# Reshaping a minibinder against an AsnC family regulator

The target was a bacterial transcriptional regulator of the AsnC family. Its binding site comprised a helical face, a neighboring β-strand and adjoining loops.

Target sequence: MSKIKIDETDQKILKILQEDARTSNADIARQVHLVPSATLERVKRLEKLGVIKGYHATIDTSLLDYNLLAFVNIKTDTTACVSRIVKELKKYDQVQEIHHVAGDDCYLLKIRAANVPRYSKFLHNDILKIDGVLDSRSVIVMDTSKECAGLDLEDVFYED

Starting minibinder: SSEGRPKVQMEFTAEDLKNAEGVVALIPDNAVKITVIFIKPDGIKSYLDFTVKDLEDLRRIKELIKQFLEFAGKNGFRVIINLELN

Modelled complex:
Amino acid sequence: MSKIKIDETDQKILKILQEDARTSNADIARQVHLVPSATLERVKRLEKLGVIKGYHATIDTSLLDYNLLAFVNIKTDTTACVSRIVKELKKYDQVQEIHHVAGDDCYLLKIRAANVPRYSKFLHNDILKIDGVLDSRSVIVMDTSKECAGLDLEDVFYED
Amino acid sequence: SSEGRPKVQMEFTAEDLKNAEGVVALIPDNAVKITVIFIKPDGIKSYLDFTVKDLEDLRRIKELIKQFLEFAGKNGFRVIINLELN
């Protein structure tokens, strides 16, 4: 894959938006010392290139009584079409993350559900019914001390 | 392992799980690892794994297990609980 080229100003824009995505274009422009039109062009370019994938609210799940978080290893049949299984998993809103992890039979899912009965129903009636899924091993999260989407942008290399 | 901590296995039918409270009460205070295996009527298995840090952690884990066992009993699952004891 060819590298996306970003400069120091692009990095600063990304830092501002990562901290507060509702920062106005005028405020971004002031902070990076550009006119608003040039700032908007840079933001739109970062969106078009796919560097900025989107904007989403972060919701406090406990305030909504949406309290179960689990990490689930699923084992797949070695003859199964894994791309089909991943496609099926992607359609479920309960599945927040799907990772191919190192090791045997290794997809790690991050799943949220309101409570244990809803999780158990989802796991046994939807996930374990996907053709090619052999079994699952769940770890229930007892407490989350940190959960954060941001990158250390100081560690991102840029050109010019 | 055969060289490690004492190990206990308990097996429960869906009928046994009508008393999920009684089932979790069988887990002793010195449990350090707990694996709960659900066996659906079609034979498909799913696993829950816990490592117990202290007695407060064990109480919270038992409450979670109880809720999973209630679901399992209502749905006709068999359950195996494997313990490692300190």

All structures were computed, and every effect on binding was a prediction drawn from the modelled interface rather than a measurement. Each candidate was built from the best design so far, the incumbent, and compared with it. The binder had 86 residues, so every residue numbered above 100 belongs to the target.

## Strand 3 and helix 3

The first candidate was K45R/F71L. K45, on binder strand 3, only grazed target D135 and S136, while F71, on helix 3, rested against S120 and K121. Once these mutations were made, the predicted interaction was undermined. R45 gained a backbone hydrogen bond with S136, but L71 shifted to V116 and P117, and L64 lost I140. The altered helix packing may have outweighed the new bond.

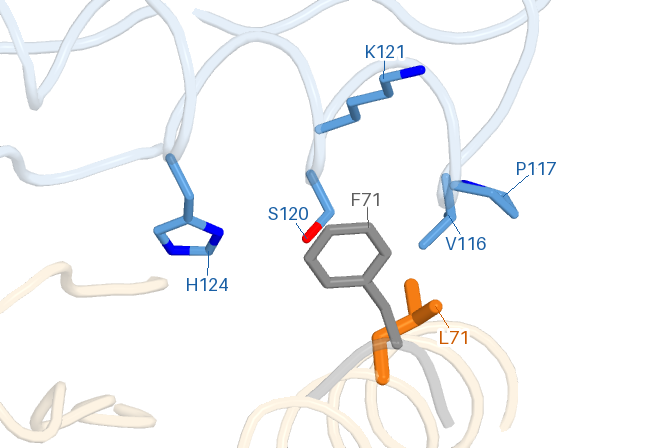
Binder mutation F71L, with the old side chain gray, the new one orange, and target residues including P117, S120 and K121 blue. These views use one predicted model apiece and draw its polar contacts as dashes; only those that persist from model to model count as bonds in the text.

In Y47R/Q67I/F77H, Y47 had paired its backbone with S136 and S138 and leaned on R137, Q67 had met V116, and loop residue F77 had met H124. Against the incumbent, predicted binding was far weaker. No reliable pose emerged, so repulsion between R47 and target R137 remained only a possibility.

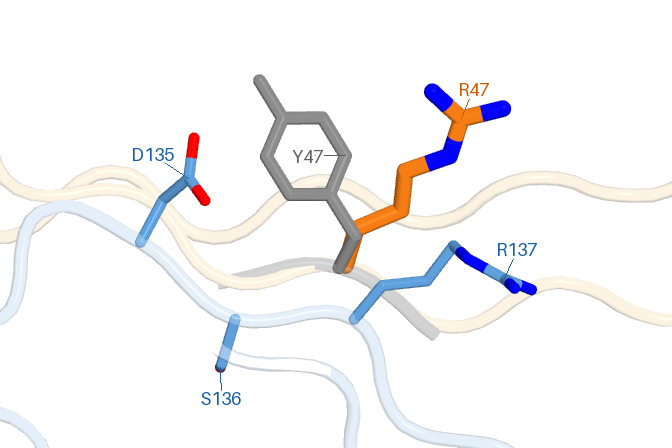
Y47R beside target D135, S136 and R137.

Next came I44L/R60Q/F71L. I44, on strand 3, had brushed L128 and L134, and F71 had covered S120 and K121. R60, on helix 3, had lain against M142, hydrogen-bonded to its backbone and formed a salt bridge with D143. The computed verdict was much worsened binding. L44 stayed peripheral, L71 moved as before, Q60 scarcely reached M142, and L64 lost it. Glutamine is shorter than arginine and uncharged, so the missing salt bridge probably contributed.

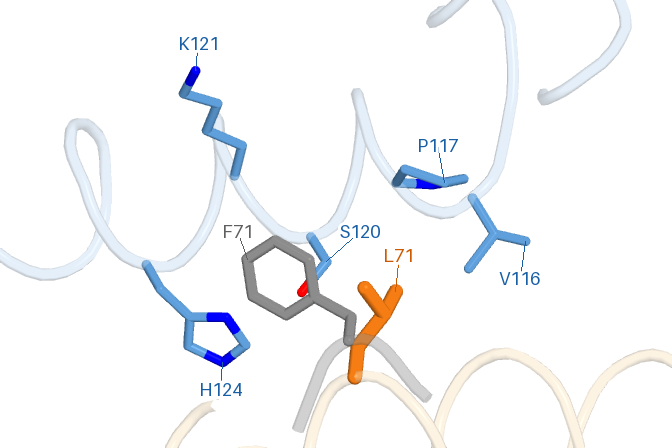
F71L among target V116, P117, S120 and K121.

F38H/D49A/F68L/F71W changed F71 again, along with F38, which skimmed H124 from strand 2. D49 had formed a salt bridge with R137, and F68 had nestled among V116, Y119 and I140. Engineered into the incumbent, these mutations greatly loosened modelled binding. H38 and W71 both engaged H124, but A49 kept only its backbone bond to S138, and L68 reached only V116. Losing the charge pair and hydrophobic packing likely outweighed the gains.

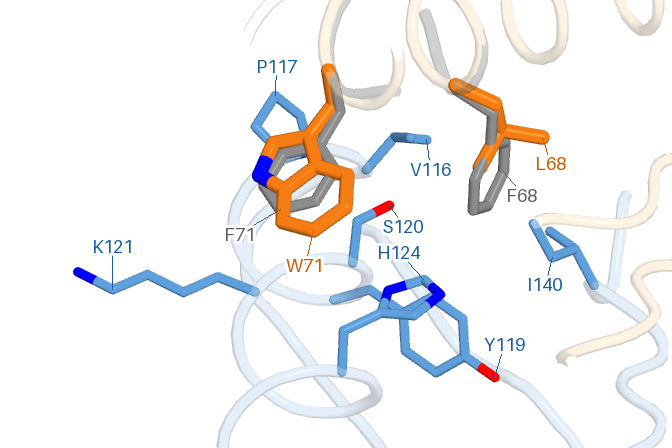
F71W and F68L with target residues including V116, Y119, H124 and I140.

S46L/Y47Q/Q67I/F71L replaced a serine hydrogen-bonded to H124, together with Y47 beside R137, Q67 beside V116 and F71 over S120 and K121. The predicted outcome was a large loss of binding. The binder could not be placed with confidence, leaving no contacts to explain why.

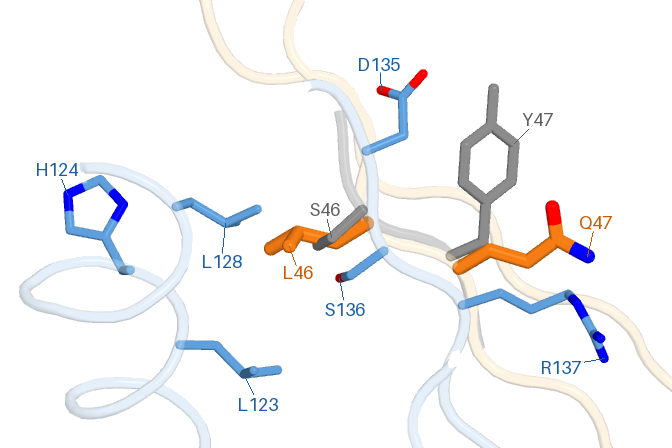
Y47Q and S46L near target H124, L128, S136 and R137.

In K40R/D49L/R60M/F68P, strand 2 residue K40 had bonded to the backbone of H124, D49 and R60 had supplied salt bridges, and F68 had met V116, Y119 and I140. With these mutations made, the predicted interaction was severely undermined, and the pose was uncertain. Proline may have disrupted helix 3, and neither leucine nor methionine can form a salt bridge.

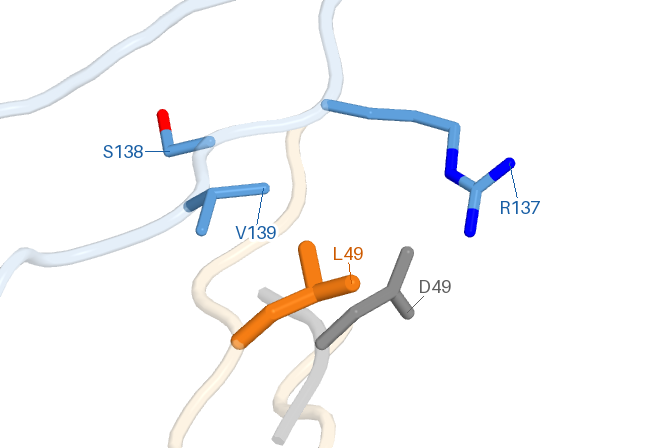
D49L beside target R137, S138 and V139.

## The hydrophobic patch around target I140 and M142

L48F/D57H altered L48, which sat against S138 and I140, and helix 3 residue D57, at the fringe of M142. Compared with the incumbent, modelled binding was weaker. H57 settled against M142, while F48 exchanged I140 for L123. The ring may have fitted this space less well than leucine.

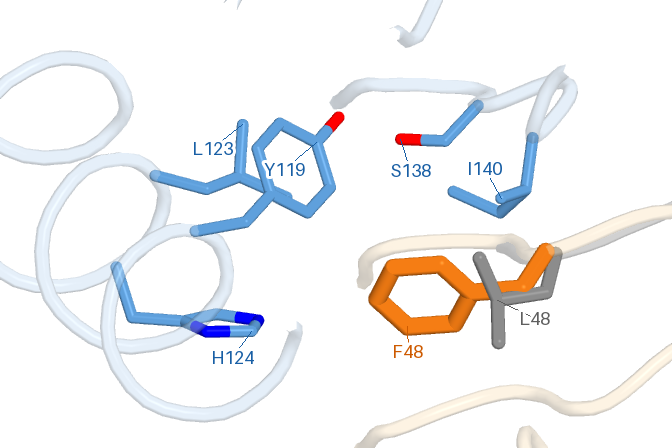
L48F among target L123, S138 and I140.

Q67I/F68I changed the glutamine touching V116 and the ring spanning V116, Y119 and I140. The predicted verdict was much worse binding. Without a dependable pose the cause was unclear, although adjacent β-branched residues can destabilize a helix.

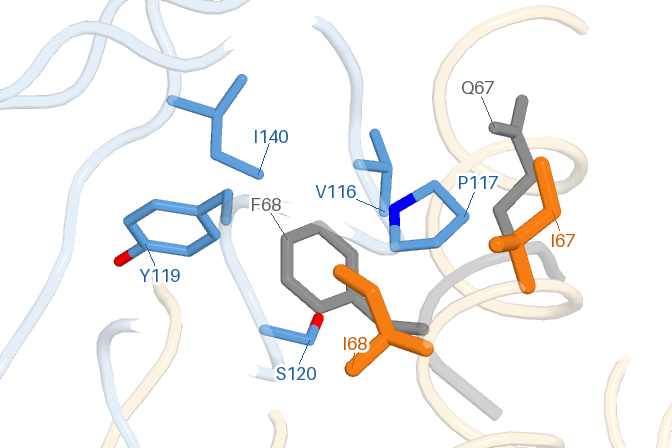
F68I and Q67I facing target V116, Y119 and I140.

In L64Y/F71I, L64 had contacted I140 and M142, and F71 had contacted S120 and K121. Built into the incumbent, the pair tightened predicted binding and was carried forward. Y64 kept leucine's partners and added V116, while I71 met P117 and S120. Tyrosine's longer reach across the hydrophobic patch may have helped, though neither mutation was tested alone.

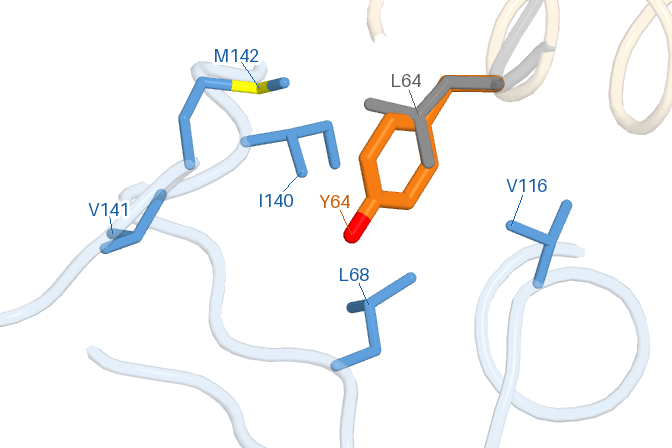
L64Y with target V116, I140 and M142.

R60N/F68V/F77A shortened the arginine at M142 and D143, the ring at V116, Y119, S120 and I140, and the loop residue at H124. The computed outcome was a large loss of binding. No trustworthy pose resulted, but the smaller side chains plausibly fell short of their partners.

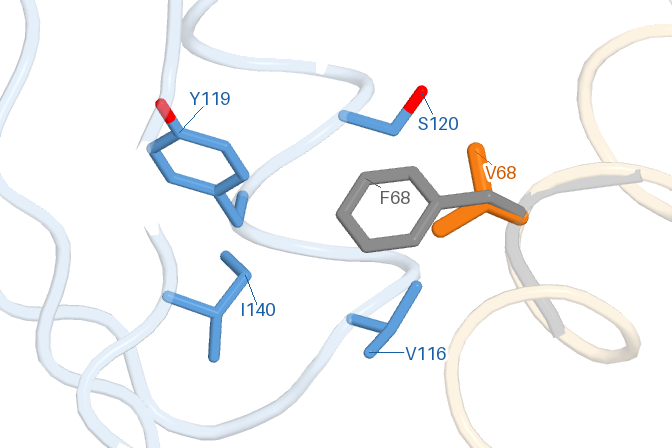
F68V laid onto the earlier design's pose, near target V116, Y119, S120 and I140.

## Around target H124 and L128

In K40R/S46A/I71F, K40 and S46 had both hydrogen-bonded to H124, and I71 had touched P117 and S120. Once the mutations were made, the predicted interaction was strengthened, and this candidate became the incumbent. R40 bonded to both the backbone and side chain of H124 and reached L128, while F71 covered S120, K121 and H124. A46 made only glancing contacts, so arginine's branched polar tip may have taken over serine's role.

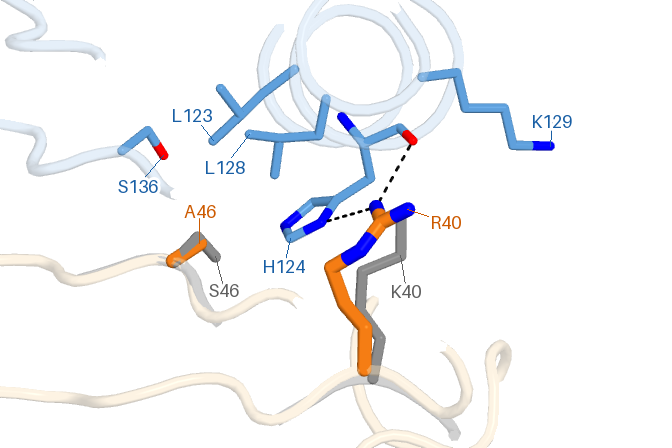
K40R and S46A around target L123, H124 and L128.

I44M/R60K changed I44, now resting on L128, and the arginine holding M142 and D143. Relative to the incumbent, computed binding was weaker. M44 added L134, but K60 lost the hydrogen bond and salt bridge, and K45 lost its backbone pairing with S136. Positive charge alone seemed insufficient at position 60.

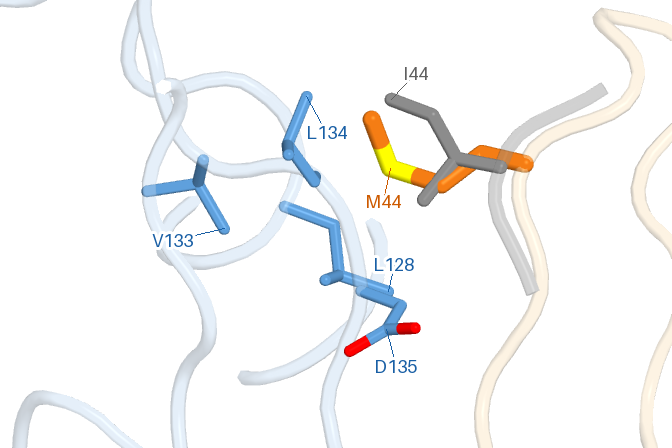
I44M beside target L128, V133 and L134.

In F38I/I44K/Y64L/F71W, F38 had skimmed H124 and I44 had touched L128. Y64 had spanned V116, I140 and M142, and F71 had covered S120, K121 and H124. The modelled verdict was improved binding, making this the incumbent. I38 engaged H124, K44 lay along L134 and hydrogen-bonded to the backbones of L128 and V133, and W71 added P117. L64 retained only M142. Lysine's bonds to backbone carbonyls and tryptophan's broader ring may have more than compensated.

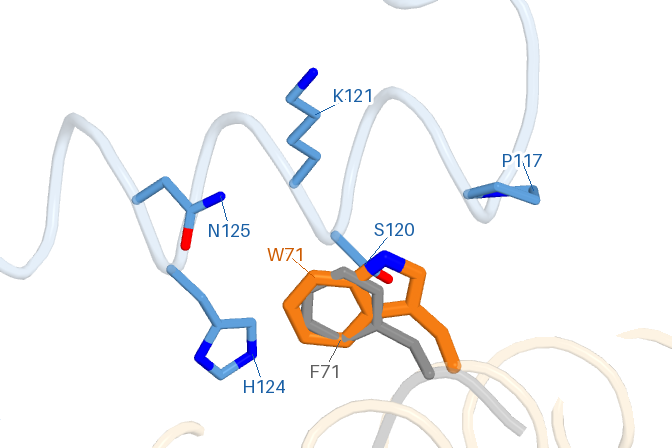
F71W against target P117, S120, K121 and H124.

I38G/L48R replaced the side chains lying against H124 and I140, respectively. Introduced into the incumbent, these mutations greatly loosened predicted binding. G38 made no lasting contact, and R48 left I140 to hydrogen-bond with H124. Removing a side chain and placing a charge in largely nonpolar surroundings probably spoiled the packing.

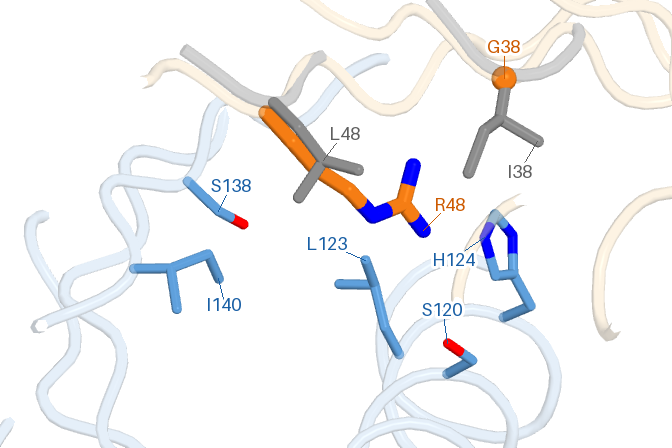
L48R and I38G near target L123, H124 and I140.

## The paired strands and their flanks

In A46V/D49N/R60Y/F77V, A46 had lightly brushed L123, H124, L128 and S136, D49 and R60 had paired with R137 and D143, and F77 had met H124. The outcome was a large predicted loss of binding. V46 engaged L123 and H124, but V77 had no steady partner, and L48 lost I140. N49 and Y60 still touched R137 and M142 without salt bridges, suggesting that contact could not replace charge pairing.

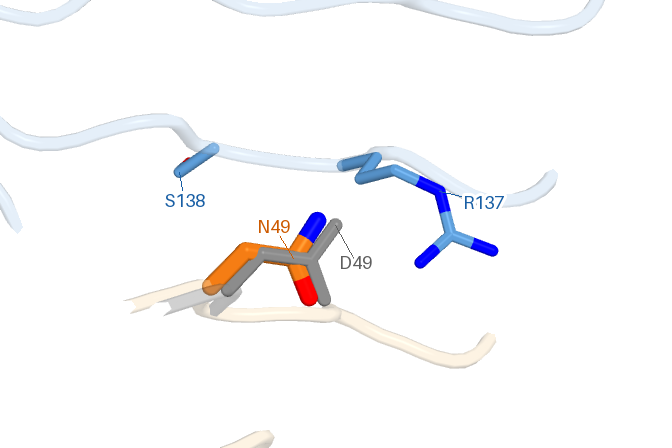
D49N beside target R137 and S138.

K45Q/L48H/R60L/W71T altered K45, whose backbone bonded to D135 and S136, along with L48 at I140, R60 at M142 and D143, and W71 across the helical face. With these in place, the modelled interaction was badly undermined. Q45 preserved the backbone bonds, but H48 traded I140 for a hydrogen bond to S138, L60 merely touched M142, and T71 reached only S120. Reduced packing and the lost salt bridge were likely causes.

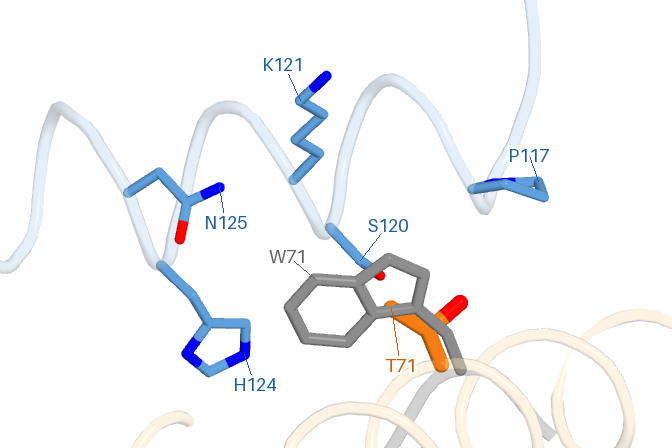
W71T facing target P117, S120, K121 and H124.

In R40H/Y47E, R40 had gripped H124 and touched L128, while Y47 had lain across D135 and R137. Against the incumbent, predicted binding was far weaker. H40 hardly reached H124 or K129, and E47 kept its backbone pairing and R137 contact but lost D135. Histidine was probably too short, and D135 may have repelled the glutamate.

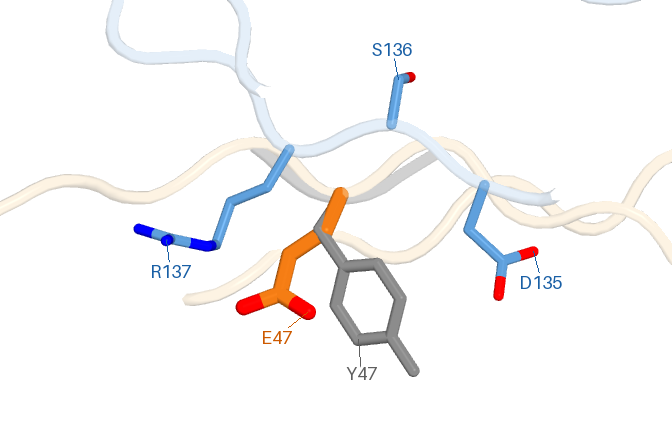
Y47E beside target D135, S136 and R137.

K44I/W71F reverted the lysine bonded to the L128 and V133 backbones and the tryptophan spanning P117 to H124. The computed verdict was worsened binding. I44 touched only L128, and F71 lost P117. This supported a contribution from K44, W71 or both, without separating them.

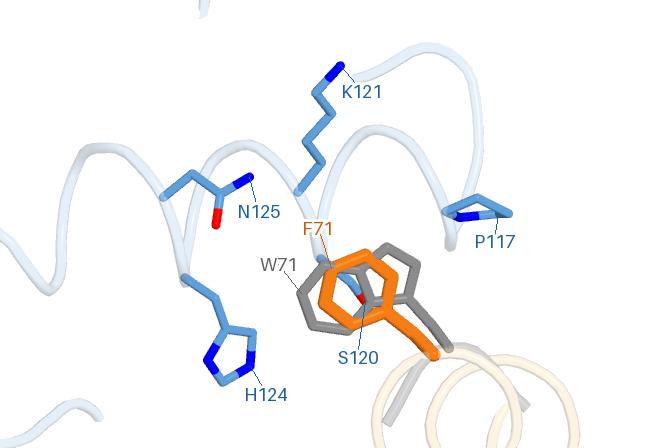
W71F against target P117, S120, K121 and H124.

## The whole interface

The best design came from the F38I/I44K/Y64L/F71W candidate. It differed from the starting minibinder by F38I/K40R/I44K/S46A/F71W and was predicted to bind far better.

Final sequence: SSEGRPKVQMEFTAEDLKNAEGVVALIPDNAVKITVIIIRPDGKKAYLDFTVKDLEDLRRIKELIKQFLEWAGKNGFRVIINLELN

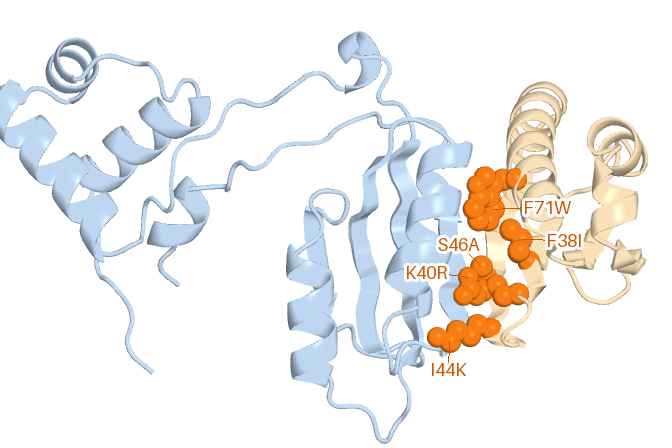
The final complex, with the target pale blue, the binder pale orange and side chains that differ from the start as orange spheres.

Because mutations always came in groups, preferences at single positions remained inferences. The predictions favored a binder strand paired through positions 45, 47 and 49 with target S136 and S138, with tyrosine at 47. They also favored complementary charges, with aspartate at 49 facing R137 and arginine at 60 facing D143. Nonpolar L48 and aromatic F68 suited the patch around I140, while position 64 accommodated leucine or tyrosine.

Along the target's helical face, the favored combination was arginine at 40 bonding to H124, hydrophobic I38 and F77 beside it, a small residue at 46, lysine at 44 reaching backbone carbonyls, and tryptophan at 71. The predictions argued against removing either salt bridge, shrinking F68 or F77, putting a polar or bulky side chain at 48, and introducing proline or β-branched residues in the stretch at 67 and 68.